The target was an RNA polymerase sigma-70 factor from Pinibacter, possibly a single domain of it: MSNFGDHLILQLIKEGQIEGYRALFARYYKPLCMQAYLLLKNNEDAEDVVQSTFIYLWNNNKFENIQTSLSAYLGTSVRHACLTHLRKSRKEQEGMDDYLTLNASDDHHDVEHMDEVFKKMEGEIEQLPTQCKQIFQLVYFEKKSYQEAADSAGVSINTVKTQLKIAMSRLRAAMKEQ

The starting design was a 75-residue minibinder: SLEELRREVREFIRELKRLIRKTDNRRLKILIIRYIVNMEDFEEEIKDHIDDDDVEAFKIMYNSIKSRIEKLKSQ

Folding the sequences together gives this model.
């Protein structure tokens, strides 16, 4: 059983227990890397920034005085670190005038990453409950209106809306548990 | 303003949901779903607290997502 709440994660970290850090990484590492990638457009840099942020927070006892939710604190911390990284990179380019170094192909690494994302998301969609999956596919992949999806699935429009909300919630949860 | 950022994020999520329905490209649809999840996570993270860096981060993420979607539409 590895289902920790954020309060338990923080308690374990404050007690110096490695299980707190393992749970922190399990819950937050991949989602934070995904956000960092949107900012940095480089997968290695994104992973480095997220890892360095966790190490910084640990070494400076920053988990002891969190005033917001853990997710908000980590999100803000990673985004701040990403912007610091971008600002530093801009300075180095101005000093060296080496624009071509940053044009090297993030596209190649990004293509491999996208294939993994595609496979993972397809798997999560296939694991949706039967009615939920049917409605999700009718609306998002088959371009059906809510009424058309309702008619096809034999349910009300309100059920369609509820099932779409459930589908997105489950996909979100699955992405966090990676 | 902070309230403006929350509104802009919400509007962007709605835009992504509309875009998902307009494309026939299954890989693009799946990528957009992932972006929706990312933006909904960001929305929750800024729900009660917004840093000035969050405003700048959103602008960068917005442009990154739009650019990537346009690139894949042309393929």

The site was mostly helical. The binder's second helix lay across the target's F118, M121, F136, F141 and M168, with salt bridges to D115, E122 and R172 around them. Its first helix reached the target's Y140, and its third met L38, L39 and L83. All structures and changes in binding here were computed from modelled interfaces, not measured.

M39H changed a second-helix methionine that only grazed the target's L38. The variant ranked far worse than the start, and no reliable pose emerged. So slight a contact does not explain the loss; the methionine may have supported the binder's own fold.

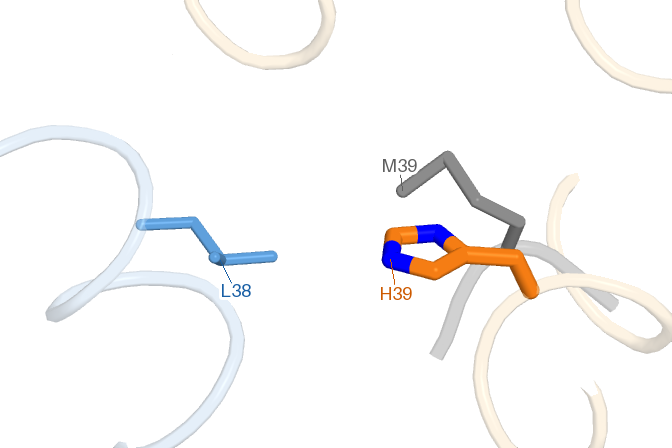
M39H beside the target's L38, with the old side chain gray, the new one orange and target residues blue. The close-ups each come from a single predicted structure, whose polar contacts are dashed; the text follows the consensus of the predictions, so the two can differ.

D53Y replaced a third-helix aspartate that hydrogen-bonded to the target's H80, touched L83 and paired with R87. It scored below the start, with an uncertain pose. Tyrosine probably suited this basic patch less well than a small acid.

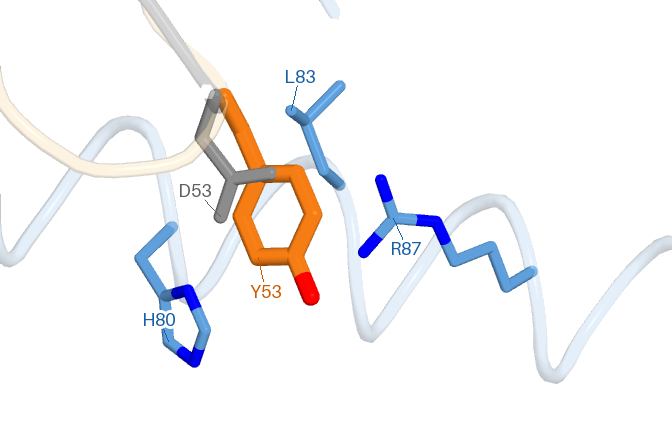
D53Y with the target's H80, L83 and R87.

D24E lengthened a loop residue that formed a salt bridge with the target's K143. This ranked worse and could not be placed with confidence. The charge was unchanged, so the loop may have depended on aspartate's shorter reach or backbone preferences.

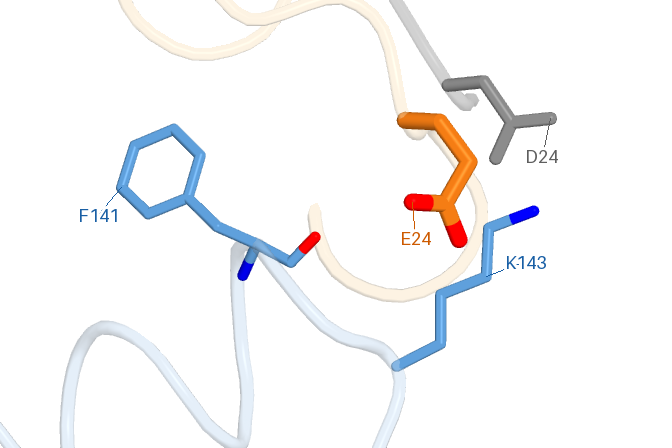
D24E near the target's F141 and K143.

R27Y, in the second helix, exchanged an arginine that paired with the target's D115 and lay against F118. The result scored below the start, without a dependable pose. Tyrosine could offer packing, but presumably not enough to replace the charge pair.

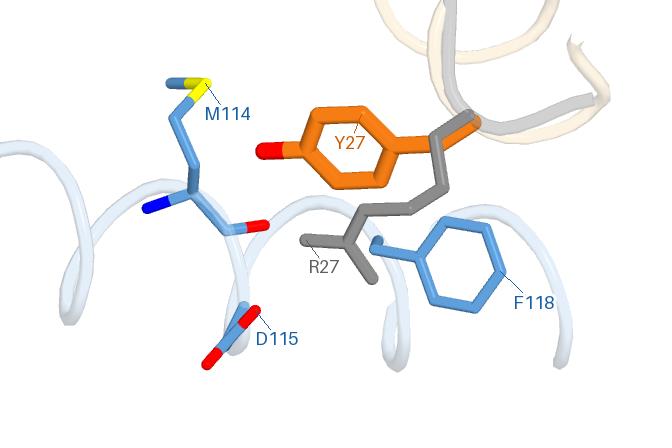
R27Y with the target's M114, D115 and F118.

F42S removed a second-helix ring that rested on the target's R79. It ranked far worse, and its placement was unresolved. Serine likely left too little surface against the arginine, or within the binder itself.

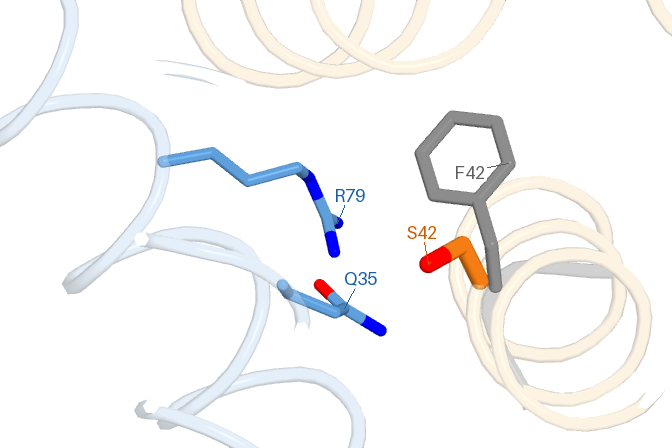
F42S beside the target's Q35 and R79.

R68K altered a third-helix arginine that bridged to the target's D110 and touched M114. The variant scored below the start and gave no trustworthy pose. Lysine kept the charge, suggesting that arginine's longer reach or broad guanidinium group mattered.

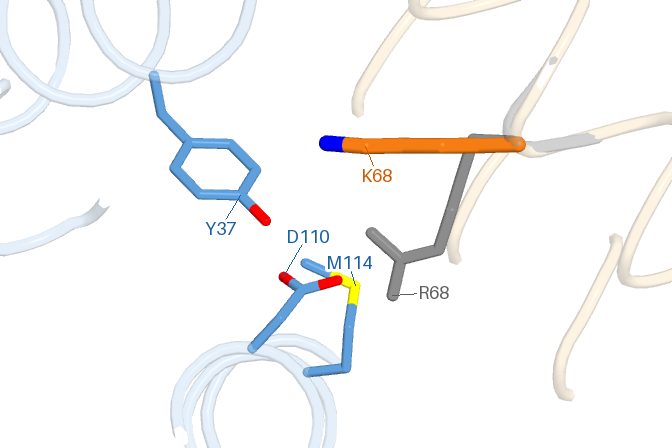
R68K with the target's Y37, D110 and M114.

V37L enlarged a second-helix valine that contacted the target's R172 and M175. It ranked better and became the running best. The leucine reached the target's M121, M168 and L171 while keeping R172, and the binder's D41 added packing against that arginine. The extra carbon apparently filled hydrophobic space that valine could not.

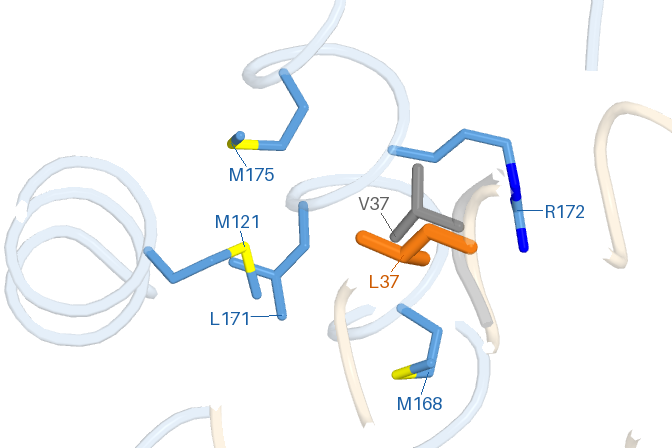
V37L among the target's M121, M168, L171, R172 and M175.

R26E+L37N reversed the charge of a second-helix arginine that paired with the target's E122 and touched F141, and made the new leucine polar. The pair scored far below the running best, with no convincing pose. Either could be responsible: one would set acid against acid, the other an amide in a greasy pocket.

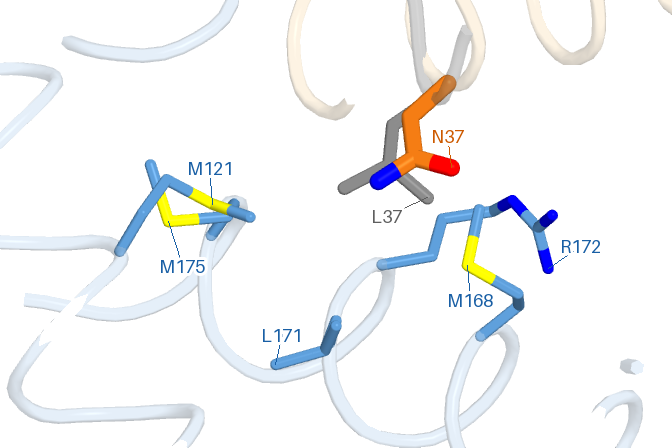
L37N with the target's M121, M168, L171, R172 and M175.

D51E changed a loop aspartate with no persistent target contact. It ranked about level with the running best and was not kept. The glutamate found no lasting partner either, which fits a position outside the interface, although the pose shifted.

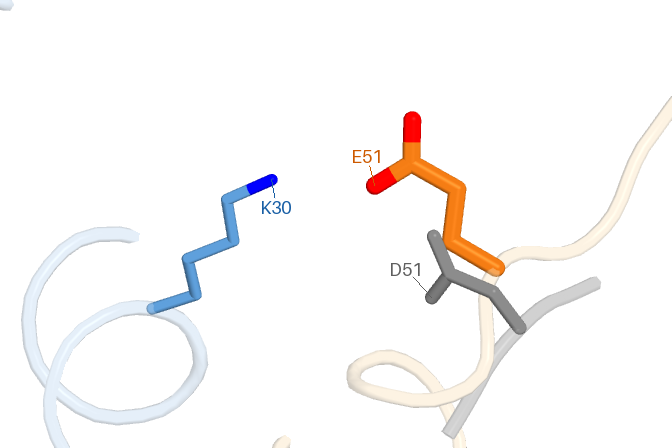
D51E near the target's K30.

A57L+M61Y enlarged two third-helix residues, the alanine against the target's R79 and the methionine against L38 and L39. The variant scored about the same and was set aside. In a shifted pose, both new side chains met the target's L8 and L12, while the binder's F42 lost its packing on R79. New contacts may simply have offset lost ones.

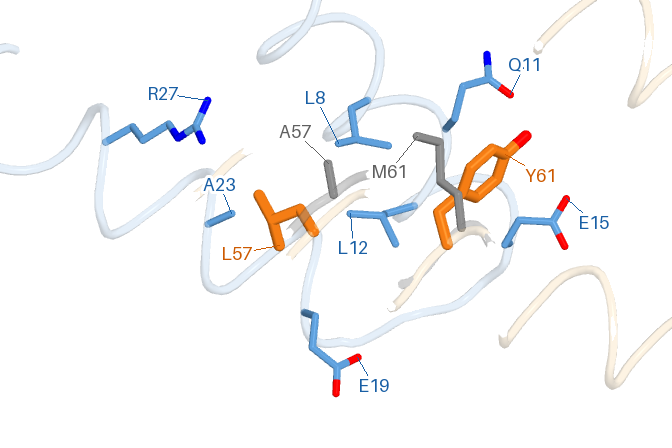
A57L+M61Y near the target's L8, Q11, L12, E15 and A23.

K17E+I30L combined a charge reversal in the first helix, where lysine only brushed the target's Y140, with a reshaping of the second-helix isoleucine against F118, M121, E122 and F141. This ranked better, and both were carried forward. Each position kept its partners, and the binder's L37 lost M121, so the contacts do not explain the gain. Leucine may have fitted the helix better, but neither substitution was tested alone.

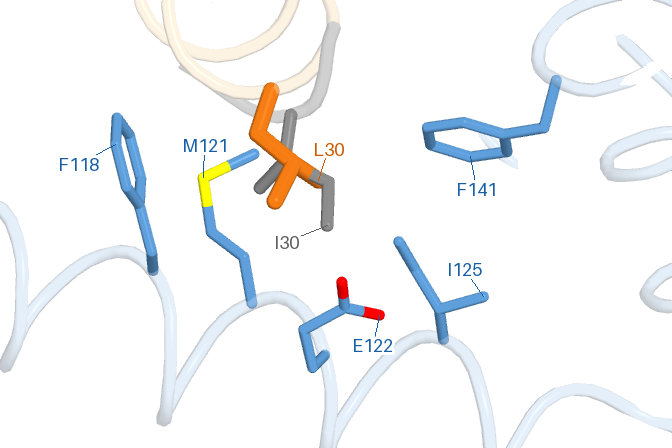
I30L with the target's F118, M121, E122, I125 and F141.

I20L changed the first-helix isoleucine lying on the target's Y140. It scored above the running best and took its place. Leucine kept that contact, and the binder's neighbouring R21 now lay against the target's V139 and Y140, although its L37 lost M168. Moving the branch point may have let this helix settle more closely.

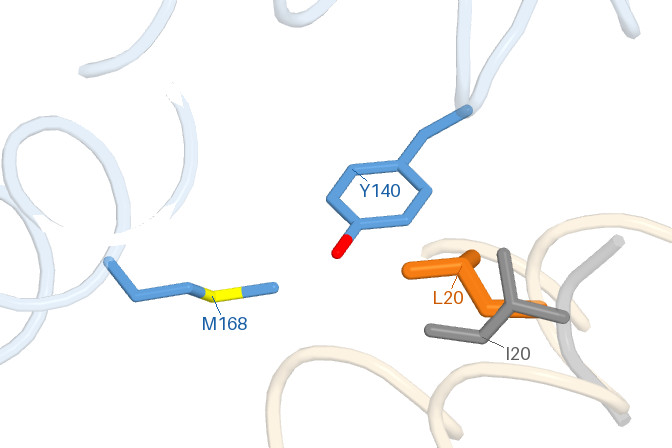
I20L with the target's Y140 and M168.

L20R+F42H put a charge in place of that leucine on the target's Y140, and a smaller, more polar ring in place of the phenylalanine on R79. The variant ranked far worse. The pose moved: the new arginine hydrogen-bonded to the target's Y140 backbone, the histidine touched L38 instead of R79, and the binder's R21 lost its packing. Losing phenylalanine may have hurt, as with F42S, but the two effects cannot be separated.

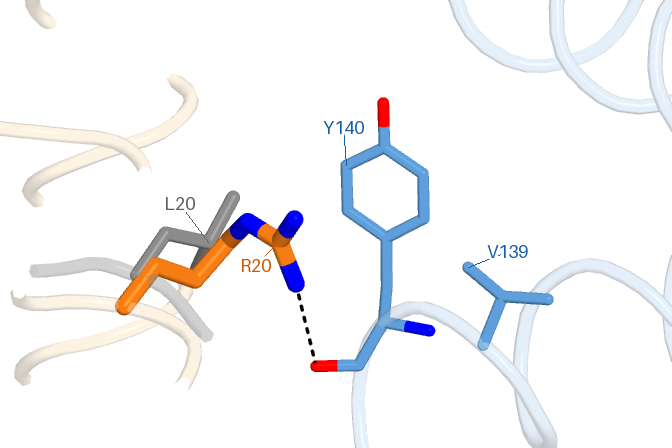
L20R beside the target's V139 and Y140.

R34L replaced a second-helix arginine lying against the target's M34, V117 and M121. It ranked better and became the running best. Leucine contacted the target's L38, V117, F118 and M121, and the binder's Y35 and N38 gained hydrogen bonds, though its D54 lost a salt bridge to R79. The arginine had no acidic partner among those nonpolar residues, so removing its charge probably helped.

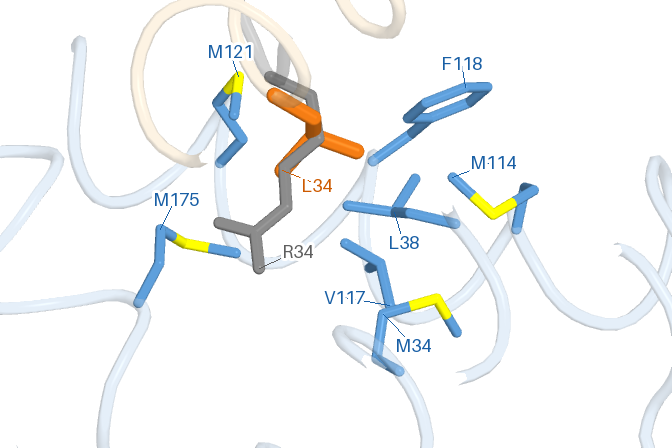
R34L among the target's M34, L38, V117, F118 and M121.

R21N shortened the first-helix arginine that lay along the target's V139, Y140 and Y146. It scored below the running best. Asparagine only skimmed the target's V139 and K143, and was likely too short to cover the tyrosines.

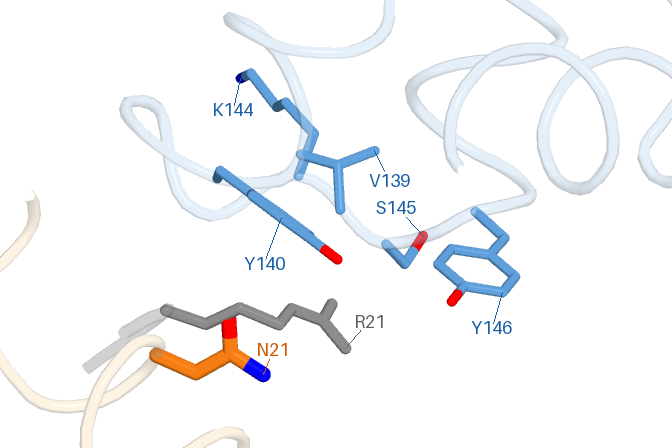
R21N with the target's V139, Y140, K144, S145 and Y146.

I33M+E44A changed two second-helix residues: an isoleucine set among the target's M121, F136, F141 and M168, and a glutamate in marginal contact with R172. Together they ranked worse. Methionine traded the target's M168 for Y140, and alanine made no stable contact. A more flexible side chain in the pocket, or one less acid near the arginine, could account for it.

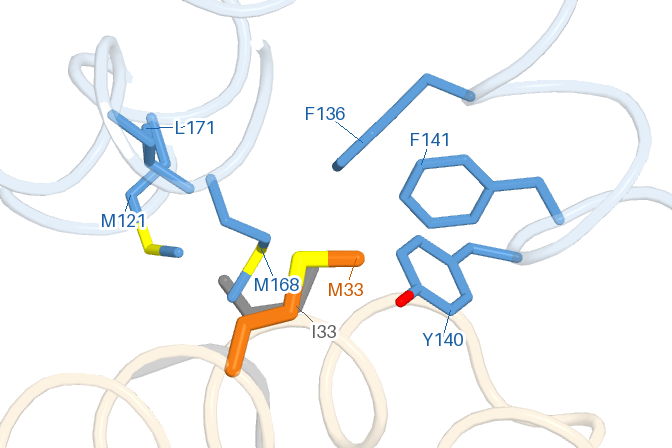
I33M among the target's M121, F136, Y140, F141 and M168.

L37A+D41E trimmed the leucine touching the target's M168, L171 and R172, and extended a second-helix aspartate that paired with R172 and K176. This scored far below the running best. Alanine retained only the target's R172, while glutamate kept K176 but swapped R172 for R79. An emptied pocket would agree with the earlier gain from V37L, though the rearranged salt bridges may also have contributed.

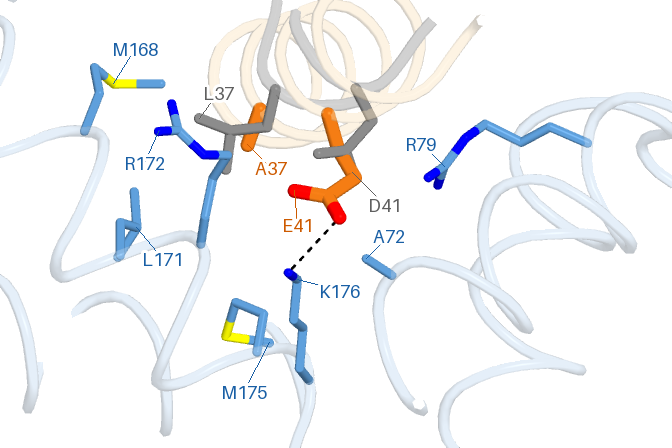
L37A+D41E with the target's R79, M168, L171, R172 and K176.

E45F replaced a second-helix glutamate that hydrogen-bonded to the target's T76 and paired with R79. It ranked far worse. The binder shifted, placing the ring against the target's C33, M34, Y37 and N43, while its own L34 lost the target's L38 and F118. The glutamate had probably helped hold the helix in register.

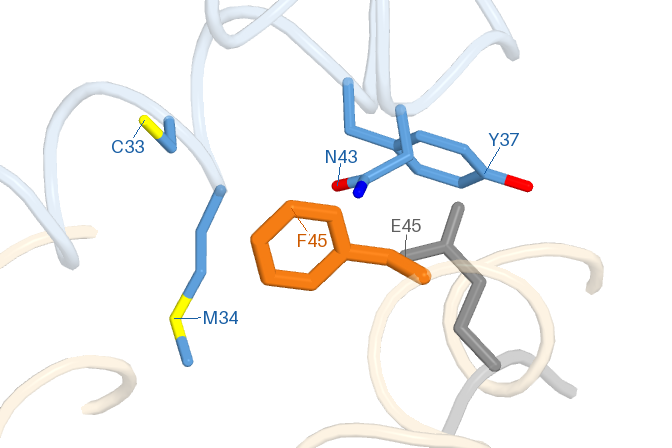
E45F near the target's C33, M34, Y37 and N43.

The best design overall carried K17E+I20L+I30L+R34L+V37L and ranked far better than the start, with a confidently predicted interface: SLEELRREVREFIRELERLLRKTDNRRLKLLIILYILNMEDFEEEIKDHIDDDDVEAFKIMYNSIKSRIEKLKSQ

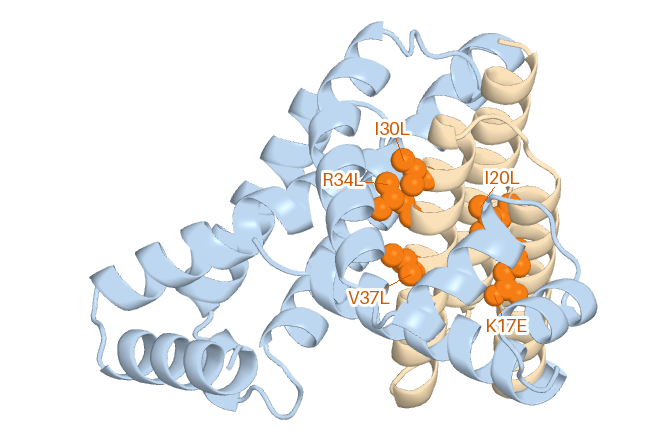
The whole final complex, with the target pale blue, the binder pale orange and the side chains that differ from the start as orange spheres.

The predictions favored a binder whose second helix presented a continuous hydrophobic stripe, with leucine at 30, 34 and 37 and isoleucine at 33, to the target surface formed by F118, M121, F136, F141, M168 and L171. The gains at 34 and 37 were each shown by a single substitution, whereas the evidence at 30 and 33 came only from pairs. On the first helix, leucine at 20 and a long arginine at 21 suited the target's Y140 and its neighbours.

Around that core, the predictions favored keeping phenylalanine at 42 and glutamate at 45 against the target's R79, aspartate at 24 facing K143, and arginines at 27 and 68 facing D115 and D110. Methionine at 39 and aspartate at 53 were also preferred to the replacements tried, as were, less certainly, arginine at 26 and aspartate at 41. The changes to avoid were small or charged side chains in the hydrophobic stripe and aromatic rings in place of salt-bridging residues, and even swaps that kept the charge ranked worse at 24 and 68.